An isoleucine sits at the very end of the target chain, offering a branched, greasy side chain beside an exposed stretch of backbone. The target is a Syndetin C-terminal domain-containing protein from the flowering plants (Mesangiospermae), possibly just one domain of it, and the binder is a 112-residue nanobody. All structures and binding effects here come from computation rather than experiment.

Target sequence: MWMQHACQIQDLLLEYGLEIVAETLIEGLSHVRRCTDEGRALMSLDLQVLINGLQHFVSINVKPKLQTVETFVKAYYLPETEYVHWARSHPEYSKTQVIGLVNLVAMTKSWKRKIRLEVLEKIEASVI

Starting nanobody: EVQLVESGGGLVQAGGSLRLSCVASGITIRTNTLAWYRQPPGNERDWVATIKGSYIDYADSVKGRFTVSRDNAKNTLYLQMNSLEPEDTATYYCWDKKFQIWGQGTLVTVSS

Here is the predicted structure of the unmutated complex.
Amino acid sequence: MWMQHACQIQDLLLEYGLEIVAETLIEGLSHVRRCTDEGRALMSLDLQVLINGLQHFVSINVKPKLQTVETFVKAYYLPETEYVHWARSHPEYSKTQVIGLVNLVAMTKSWKRKIRLEVLEKIEASVI
Amino acid sequence: EVQLVESGGGLVQAGGSLRLSCVASGITIRTNTLAWYRQPPGNERDWVATIKGSYIDYADSVKGRFTVSRDNAKNTLYLQMNSLEPEDTATYYCWDKKFQIWGQGTLVTVSS
């Protein structure tokens, strides 16, 4: 009885902690102003190392809890025409976080100003 | 407890139609922003349509084939799916923006 209750409490705390870690990483990534394609690939690798390392210390499945971070990292590579639909498909990210990502990508990949402004405007105006 | 429950999924032949329902409990959805999403097998969840008041918007892939509606008396959101294609095969979810909650999903399988 005590061991079963302690395990349930531990799992809830670990799940909450992983959710905080995920949100913190996404918020930090949304403020990145400069990156290379290679740097982004290294971030994705570092995330997998983090997931695997954490999994050794907990009984809960870590990967699903950090999946939102991986999705955010990989979104860097989307074509410019896909960001509006992607943003709508991922309501777990705030508009500010998505705008931060689009600003990074537009700067790094030298999008035309018209396209950058259209994408940002559509994301800002989205009902979702 | 706040809950969204989808129903109406099933197996249907290509070209067929289905209507999905999403019944809300514990909340009133009359003025809420609501959306339909779908998750094809082995793929990420994808946006289908949004409704807020009289505003309705659809993903390009479903425009003209899918229609969203709301019955405020039944506190229910609907997705009418016509001219179904095998690519429409997915688990369909409803989502409420205000409470940021998901339903459990209803599986739609479209056979060729």

Residues are numbered sequentially along each chain, not by an antibody scheme. The target site has two parts: H85, R88 and S89 on a helix with P91 in the following loop, and the tail residues V127 and I128. Nanobody framework residues cover the first part, while its CDR loops gather around the tail. Each mutant carries one substitution in the nanobody and is compared with the best design so far.

## K97D

What does K97D, a charge reversal in CDR3, do?

Prediction: The mutant is expected to be a much weaker binder. K97 hydrogen-bonds to the backbone of the target's V127, whereas the aspartate version cannot be placed reliably. Aspartate is shorter and cannot donate that bond, and the target's nearby terminal carboxylate may repel it.

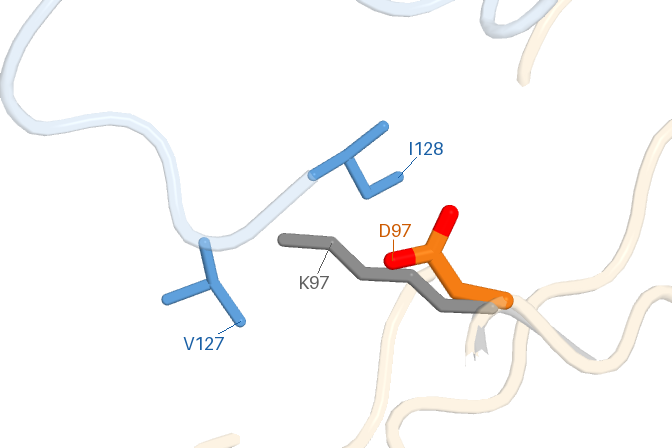
K97D overlaid on the earlier pose near V127 and I128, with the old side chain gray, the new one orange and target residues blue. Only one of the repeated predictions is pictured each time, with dashes for its possible hydrogen bonds; a bond that most other predictions lack is treated as absent in the text.

## T31D

How does T31D fare in CDR1?

Prediction: It scores far below the starting design. T31 makes no steady contact with the target, yet aspartate here leaves the binding pose uncertain. The contacts do not explain why, though the charge might disturb the loop.

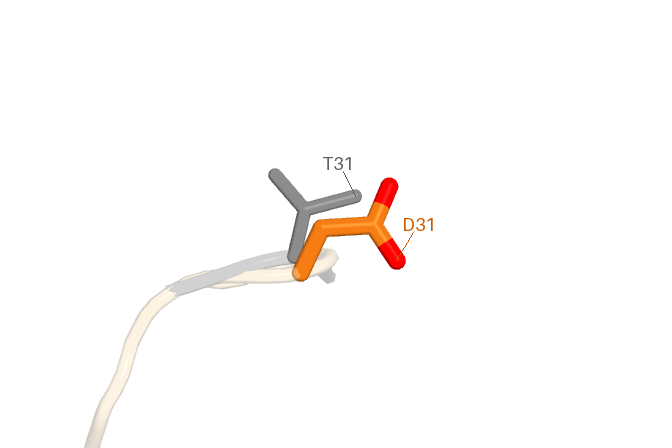
T31D overlaid on the earlier pose, with no target residue close enough to draw.

## I56L

Does I56L, which moves a side-chain branch in CDR2, matter?

Prediction: Predicted affinity is higher, and L56 is carried forward. Neither residue touches the target steadily, but the nanobody's K97 gains a hydrogen bond to the backbone of the target's I128. Position 56 lies between the contact residues Y55 and D57, so leucine may help by adjusting how the nanobody sits.

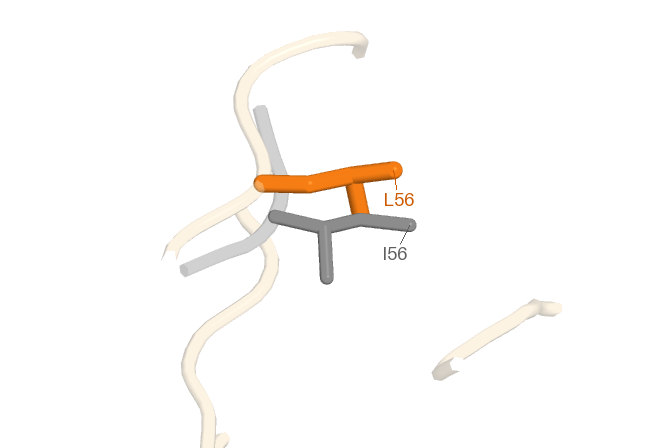
I56L, with no target residue within drawing range.

## N32L

What happens with N32L, a polar-to-hydrophobic swap in CDR1?

Prediction: This mutant outperforms the I56L design in silico and becomes the best design so far, carrying both leucines. Position 32 has no steady target contact before or after, so the contacts leave the gain unexplained. Leucine may help settle the loop.

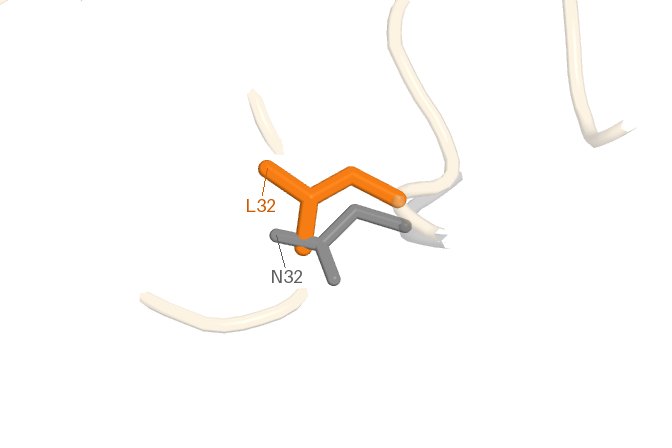
N32L, with no target residue near enough to show.

## T33L

And T33L, one position along?

Prediction: It is predicted to impair binding, so T33 stays. Leucine rests against the target's V127 as threonine does, but the nanobody's T50 loses touch with I128, and K97 loses its bond to that residue's backbone. The larger side chain probably nudges the tail out of place.

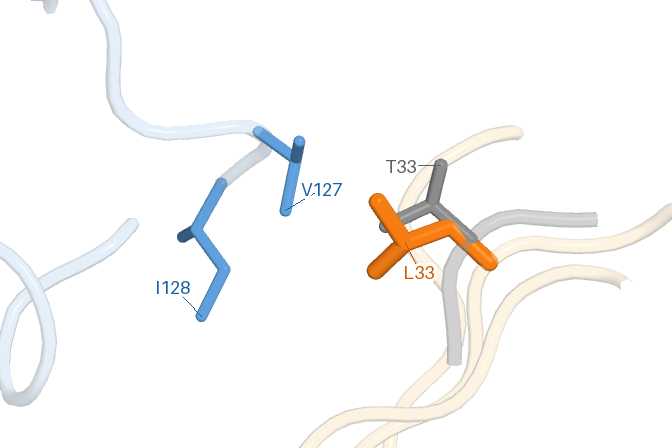
T33L beside the target's V127 and I128.

## D57Y

What does D57Y, an aromatic ring in place of a CDR2 acid, bring?

Prediction: Predicted affinity is far lower. D57 forms a salt bridge with the target's R88, and with tyrosine no dependable pose emerges. A bulky, neutral ring is likely a poor substitute for a carboxylate facing arginine.

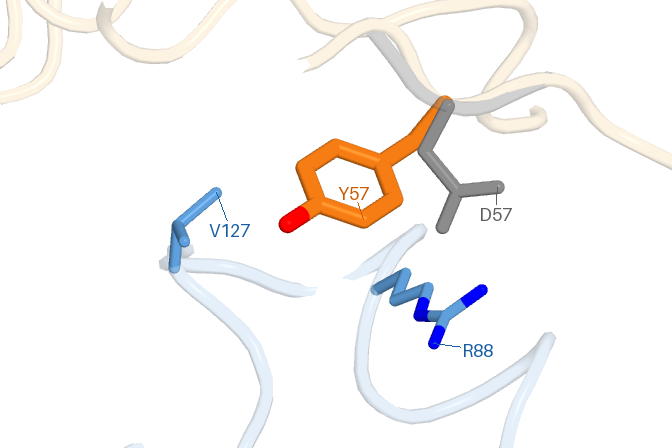
D57Y overlaid on the earlier pose, near the target's R88 and V127.

## K97R

How does K97R, which keeps the positive charge, compare?

Prediction: It underperforms by a wide margin in silico. Lysine now bonds to the backbone of both V127 and I128 and lies against I128. Arginine retains the V127 bond and the packing but loses the I128 bond, and the nanobody's D46 stops packing against the target's H85. Charge alone seems insufficient, perhaps because arginine's broad, flat tip fits the tail less well.

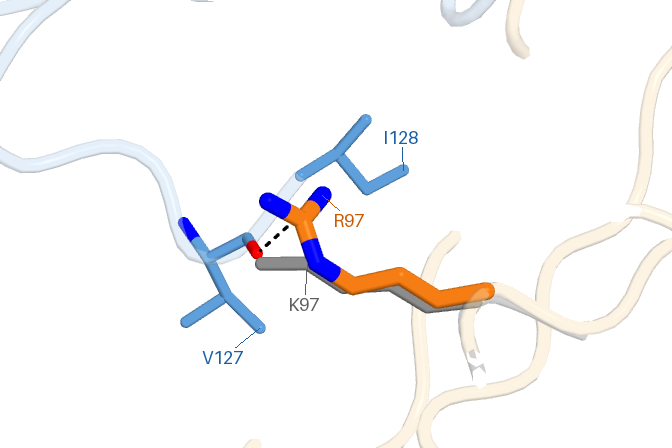
K97R next to the target's V127 and I128.

## Y55H

What comes of Y55H, a smaller ring in CDR2?

Prediction: A much weaker binder is expected. Histidine still meets the target's V127, but the nanobody's T33 no longer does. Farther off, D46 loses its hydrogen bond to the target's S89 and W47 leaves H85, although the backbone of the nanobody's R45 gains a bond to S89. The smaller, more polar ring seems to let the whole interface shift.

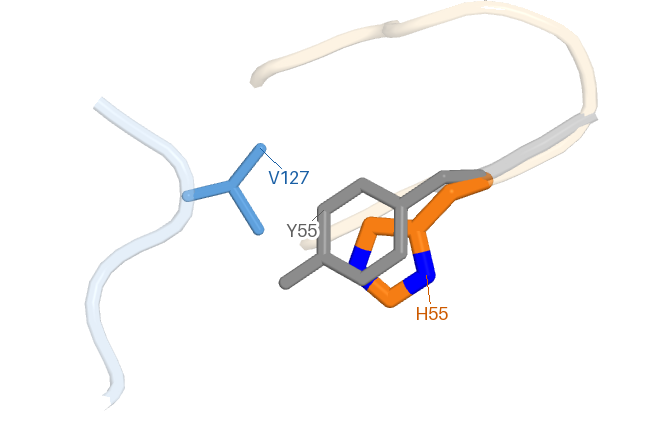
Y55H by the target's V127, with the old binder overlaid on the new pose.

## D57H

How does D57H do at the CDR2 acid?

Prediction: It scores far below the best design so far. The mutant has no trustworthy pose, and histidine lacks the negative charge that pairs D57 with the target's R88. Together with D57Y, this suggests the salt bridge is an anchor.

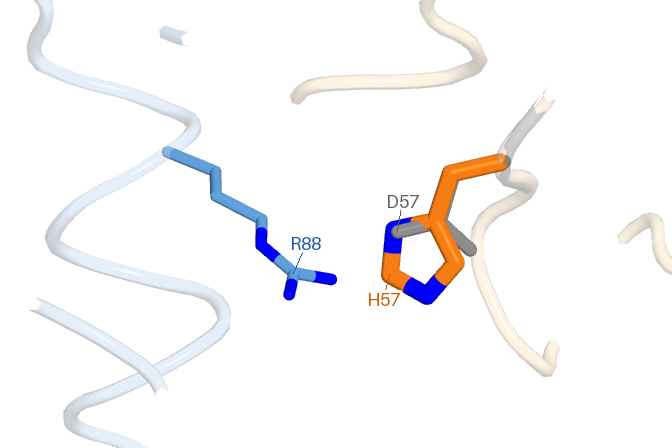
D57H overlaid on the earlier pose, by the target's R88.

## A35L

What is the effect of A35L, which adds bulk at the end of CDR1?

Prediction: It is predicted to impair binding severely. A35 only grazes the target's I128, and with leucine the complex becomes uncertain. What looks like room to fill may be space that I128 needs.

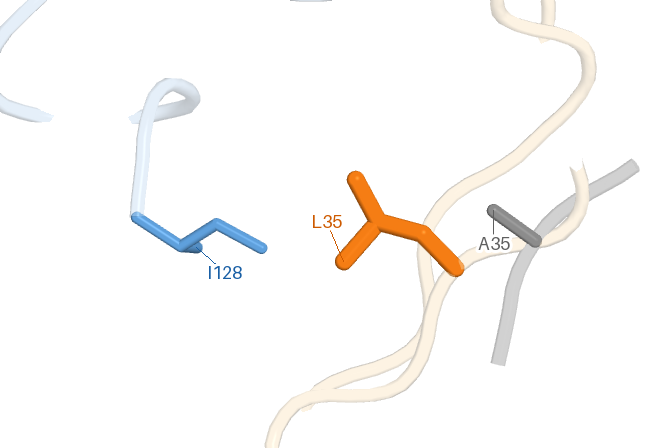
A35L beside the target's I128.

## K97V

What about K97V, a short hydrophobic residue in CDR3?

Prediction: Predicted affinity falls sharply. Lysine both packs against I128 and bonds to the backbone of the target's tail, while the valine mutant finds no reliable placement. Valine has neither the reach nor a side-chain hydrogen-bond donor, which probably accounts for the loss.

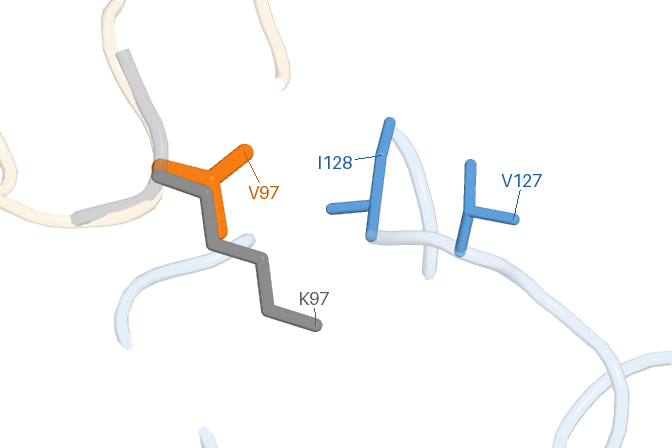
K97V overlaid on the earlier pose, with the target's V127 and I128.

## W95R

How does W95R at the base of CDR3 turn out?

Prediction: The mutant badly underperforms in silico. W95 lies against the target's P91 and I128, linking the two parts of the site, and arginine leaves the pose unresolved. A flexible, charged side chain likely suits these nonpolar partners poorly.

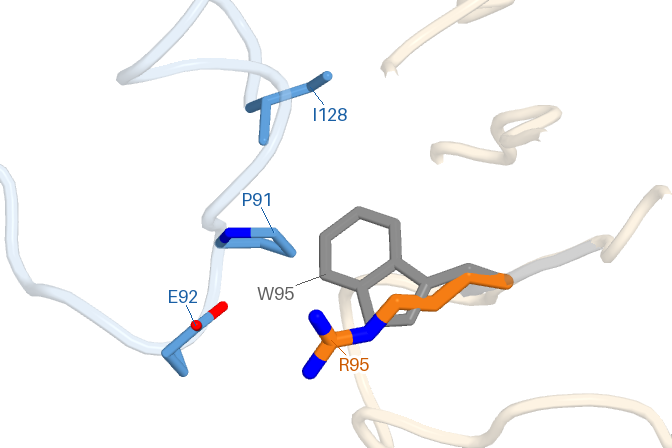
W95R overlaid on the earlier pose, among the target's P91, E92 and I128.

## K97F

Where does K97F, with its large nonpolar ring, land?

Prediction: Far below the best design so far, which keeps its lysine. No convincing pose is found. Phenylalanine could in principle cover the target's I128, but it cannot replace the hydrogen bonds to the tail's backbone. Across these substitutions, lysine's slender shape and charged tip both appear to matter.

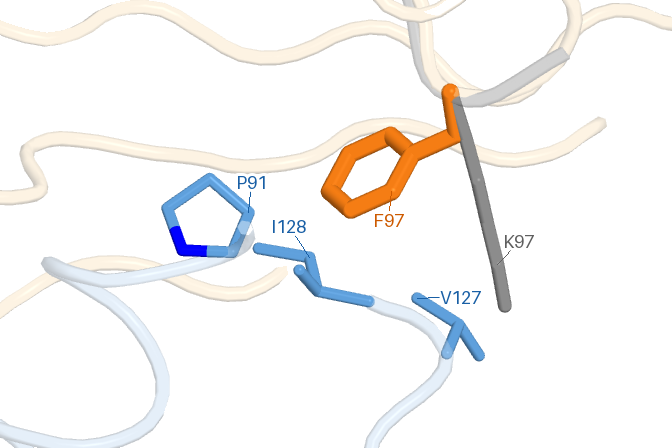
K97F overlaid on the earlier pose, near the target's P91, V127 and I128.

## A35G

What follows from A35G, which removes a methyl group?

Prediction: This is expected to be a far weaker binder. The light touch on the target's I128 disappears. The nanobody's T33 also leaves V127, Y37 loses its bond to the R88 backbone, and D46 loses its bond to S89. Alanine may act as a spacer, or keep its strand firmer than glycine can.

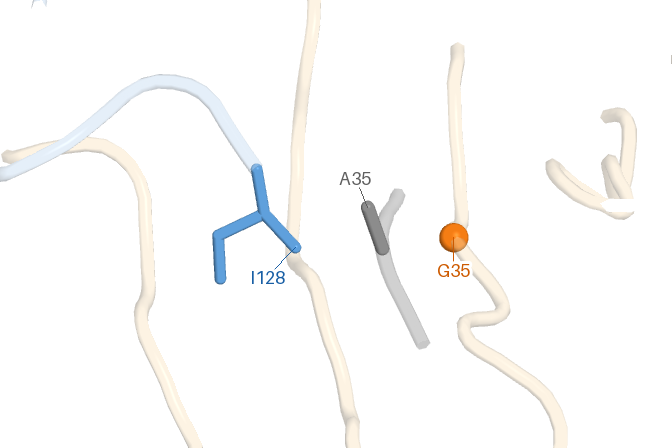
A35G near the target's I128.

## Y55D

What does Y55D, trading a ring for an acid, change?

Prediction: Predicted affinity is much lower. Unlike tyrosine, aspartate makes no steady target contact. The nanobody's T50 and D57 now touch V127, but the T33 contact with V127, the D46 bond to S89 and the W47 contact with H85 all go. Y55H shares these losses, suggesting that tyrosine's broad face holds the arrangement in place.

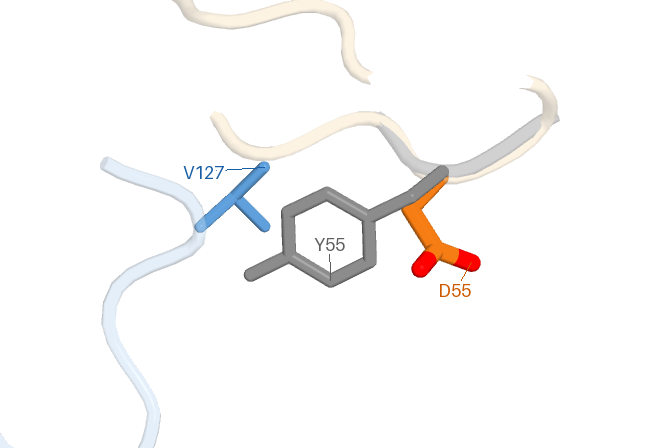
Y55D near the target's V127, with the old binder overlaid on the new pose.

## T50S

How does T50S, a small trim in CDR2, compare?

Prediction: It scores about level with the best design so far and is not carried forward. Serine touches the target's I128 just as threonine does, so the extra methyl group appears dispensable.

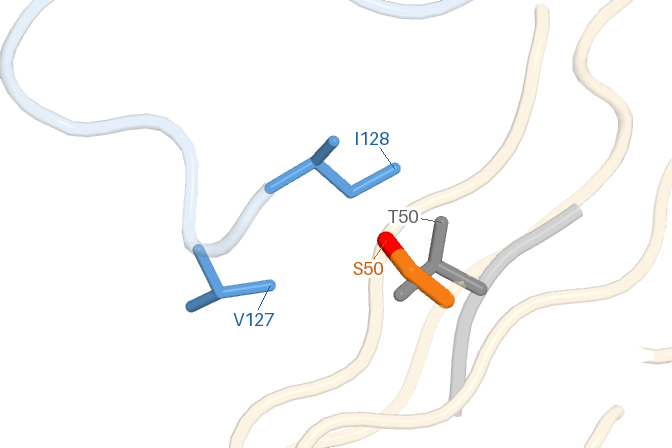
T50S alongside the target's V127 and I128.

## T50D

And T50D, which puts a charge at the same spot?

Prediction: It is predicted to improve binding and joins the two leucines in the best design so far. Aspartate touches both V127 and I128, where threonine reaches only I128, although the nanobody's W47 gives up its I128 contact. Wider coverage of the tail may help. No new salt bridge with the target appears, so the role of the charge is unclear.

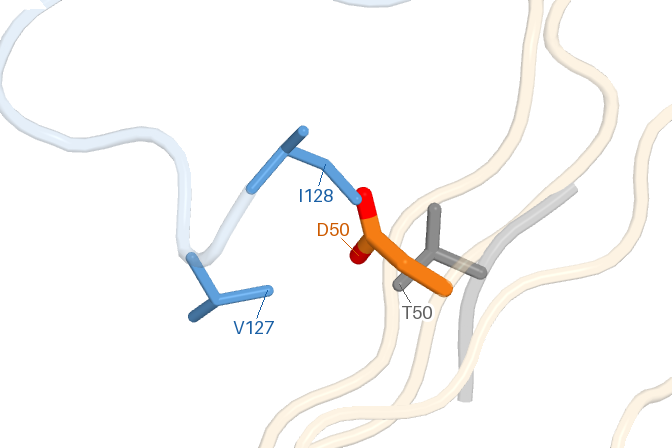
T50D alongside the target's V127 and I128.

## W95V

What does W95V, a smaller hydrophobe, do?

Prediction: The mutant scores far below the T50D design, and its placement on the target is uncertain. Valine is nonpolar but probably too short to span the target's P91 and I128 as tryptophan does. Taken with W95R, this points to a need for a large, flat, hydrophobic surface.

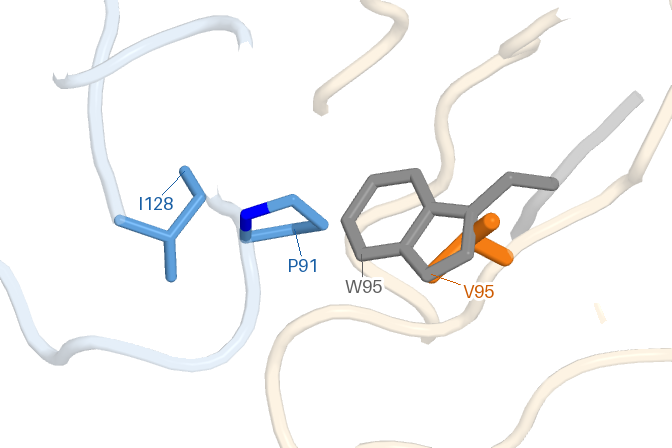
W95V overlaid on the earlier pose, with the target's P91 and I128.

## A35P

How does A35P, which constrains the backbone, fare?

Prediction: It strongly underperforms in silico. Alanine's slight contact with the target's I128 gives way to an unreliable pose. Proline lacks a backbone NH and may distort the strand. With leucine and glycine also disfavored, the position seems to need something small that preserves the backbone's shape.

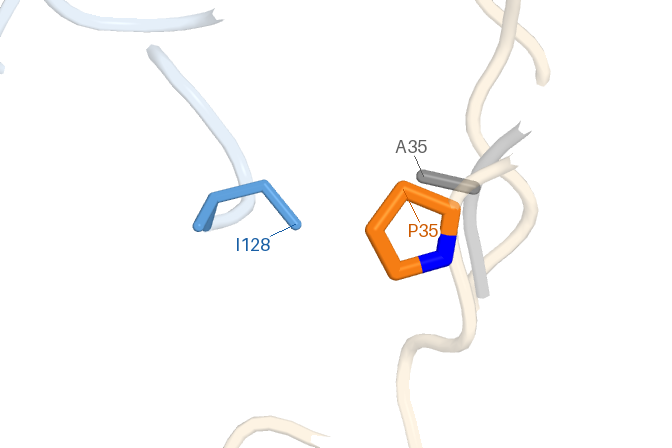
A35P near the target's I128.

## What this target wants

The best design overall carries N32L, I56L and T50D. Its predicted affinity is far higher than the starting design's, and its modelled interface is moderately confident.

Final nanobody: EVQLVESGGGLVQAGGSLRLSCVASGITIRTLTLAWYRQPPGNERDWVADIKGSYLDYADSVKGRFTVSRDNAKNTLYLQMNSLEPEDTATYYCWDKKFQIWGQGTLVTVSS

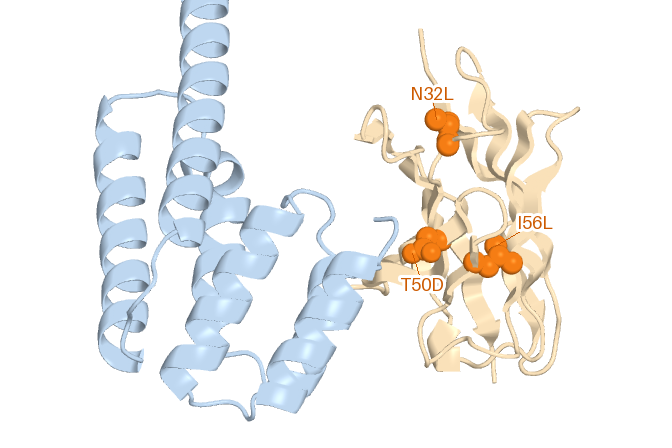
The final complex, with the target pale blue, the nanobody pale orange and the side chains changed from the start as orange spheres.

At the target's tail, the predictions favor lysine at nanobody position 97 to bond with the backbone of V127 and I128, and tyrosine at 55 against V127. They favor compact residues nearby: threonine at 33, alanine at 35 and aspartate at 50. Tryptophan at 95 spans I128 and P91, and aspartate at 57 pairs with R88.

The nanobody's Y37, D46, W47 and W102 cover the target's helix and P91, while K52 touches V127. None of these is substituted here, so their preferences remain untested. Away from direct contact, leucine is favored at 32 and 56.

The predictions argue against replacing K97, even with arginine, giving up the large rings at 55 and 95, removing the charge at 57, or adding one with T31D. They also disfavor extra bulk at 33 or 35, and glycine or proline at 35.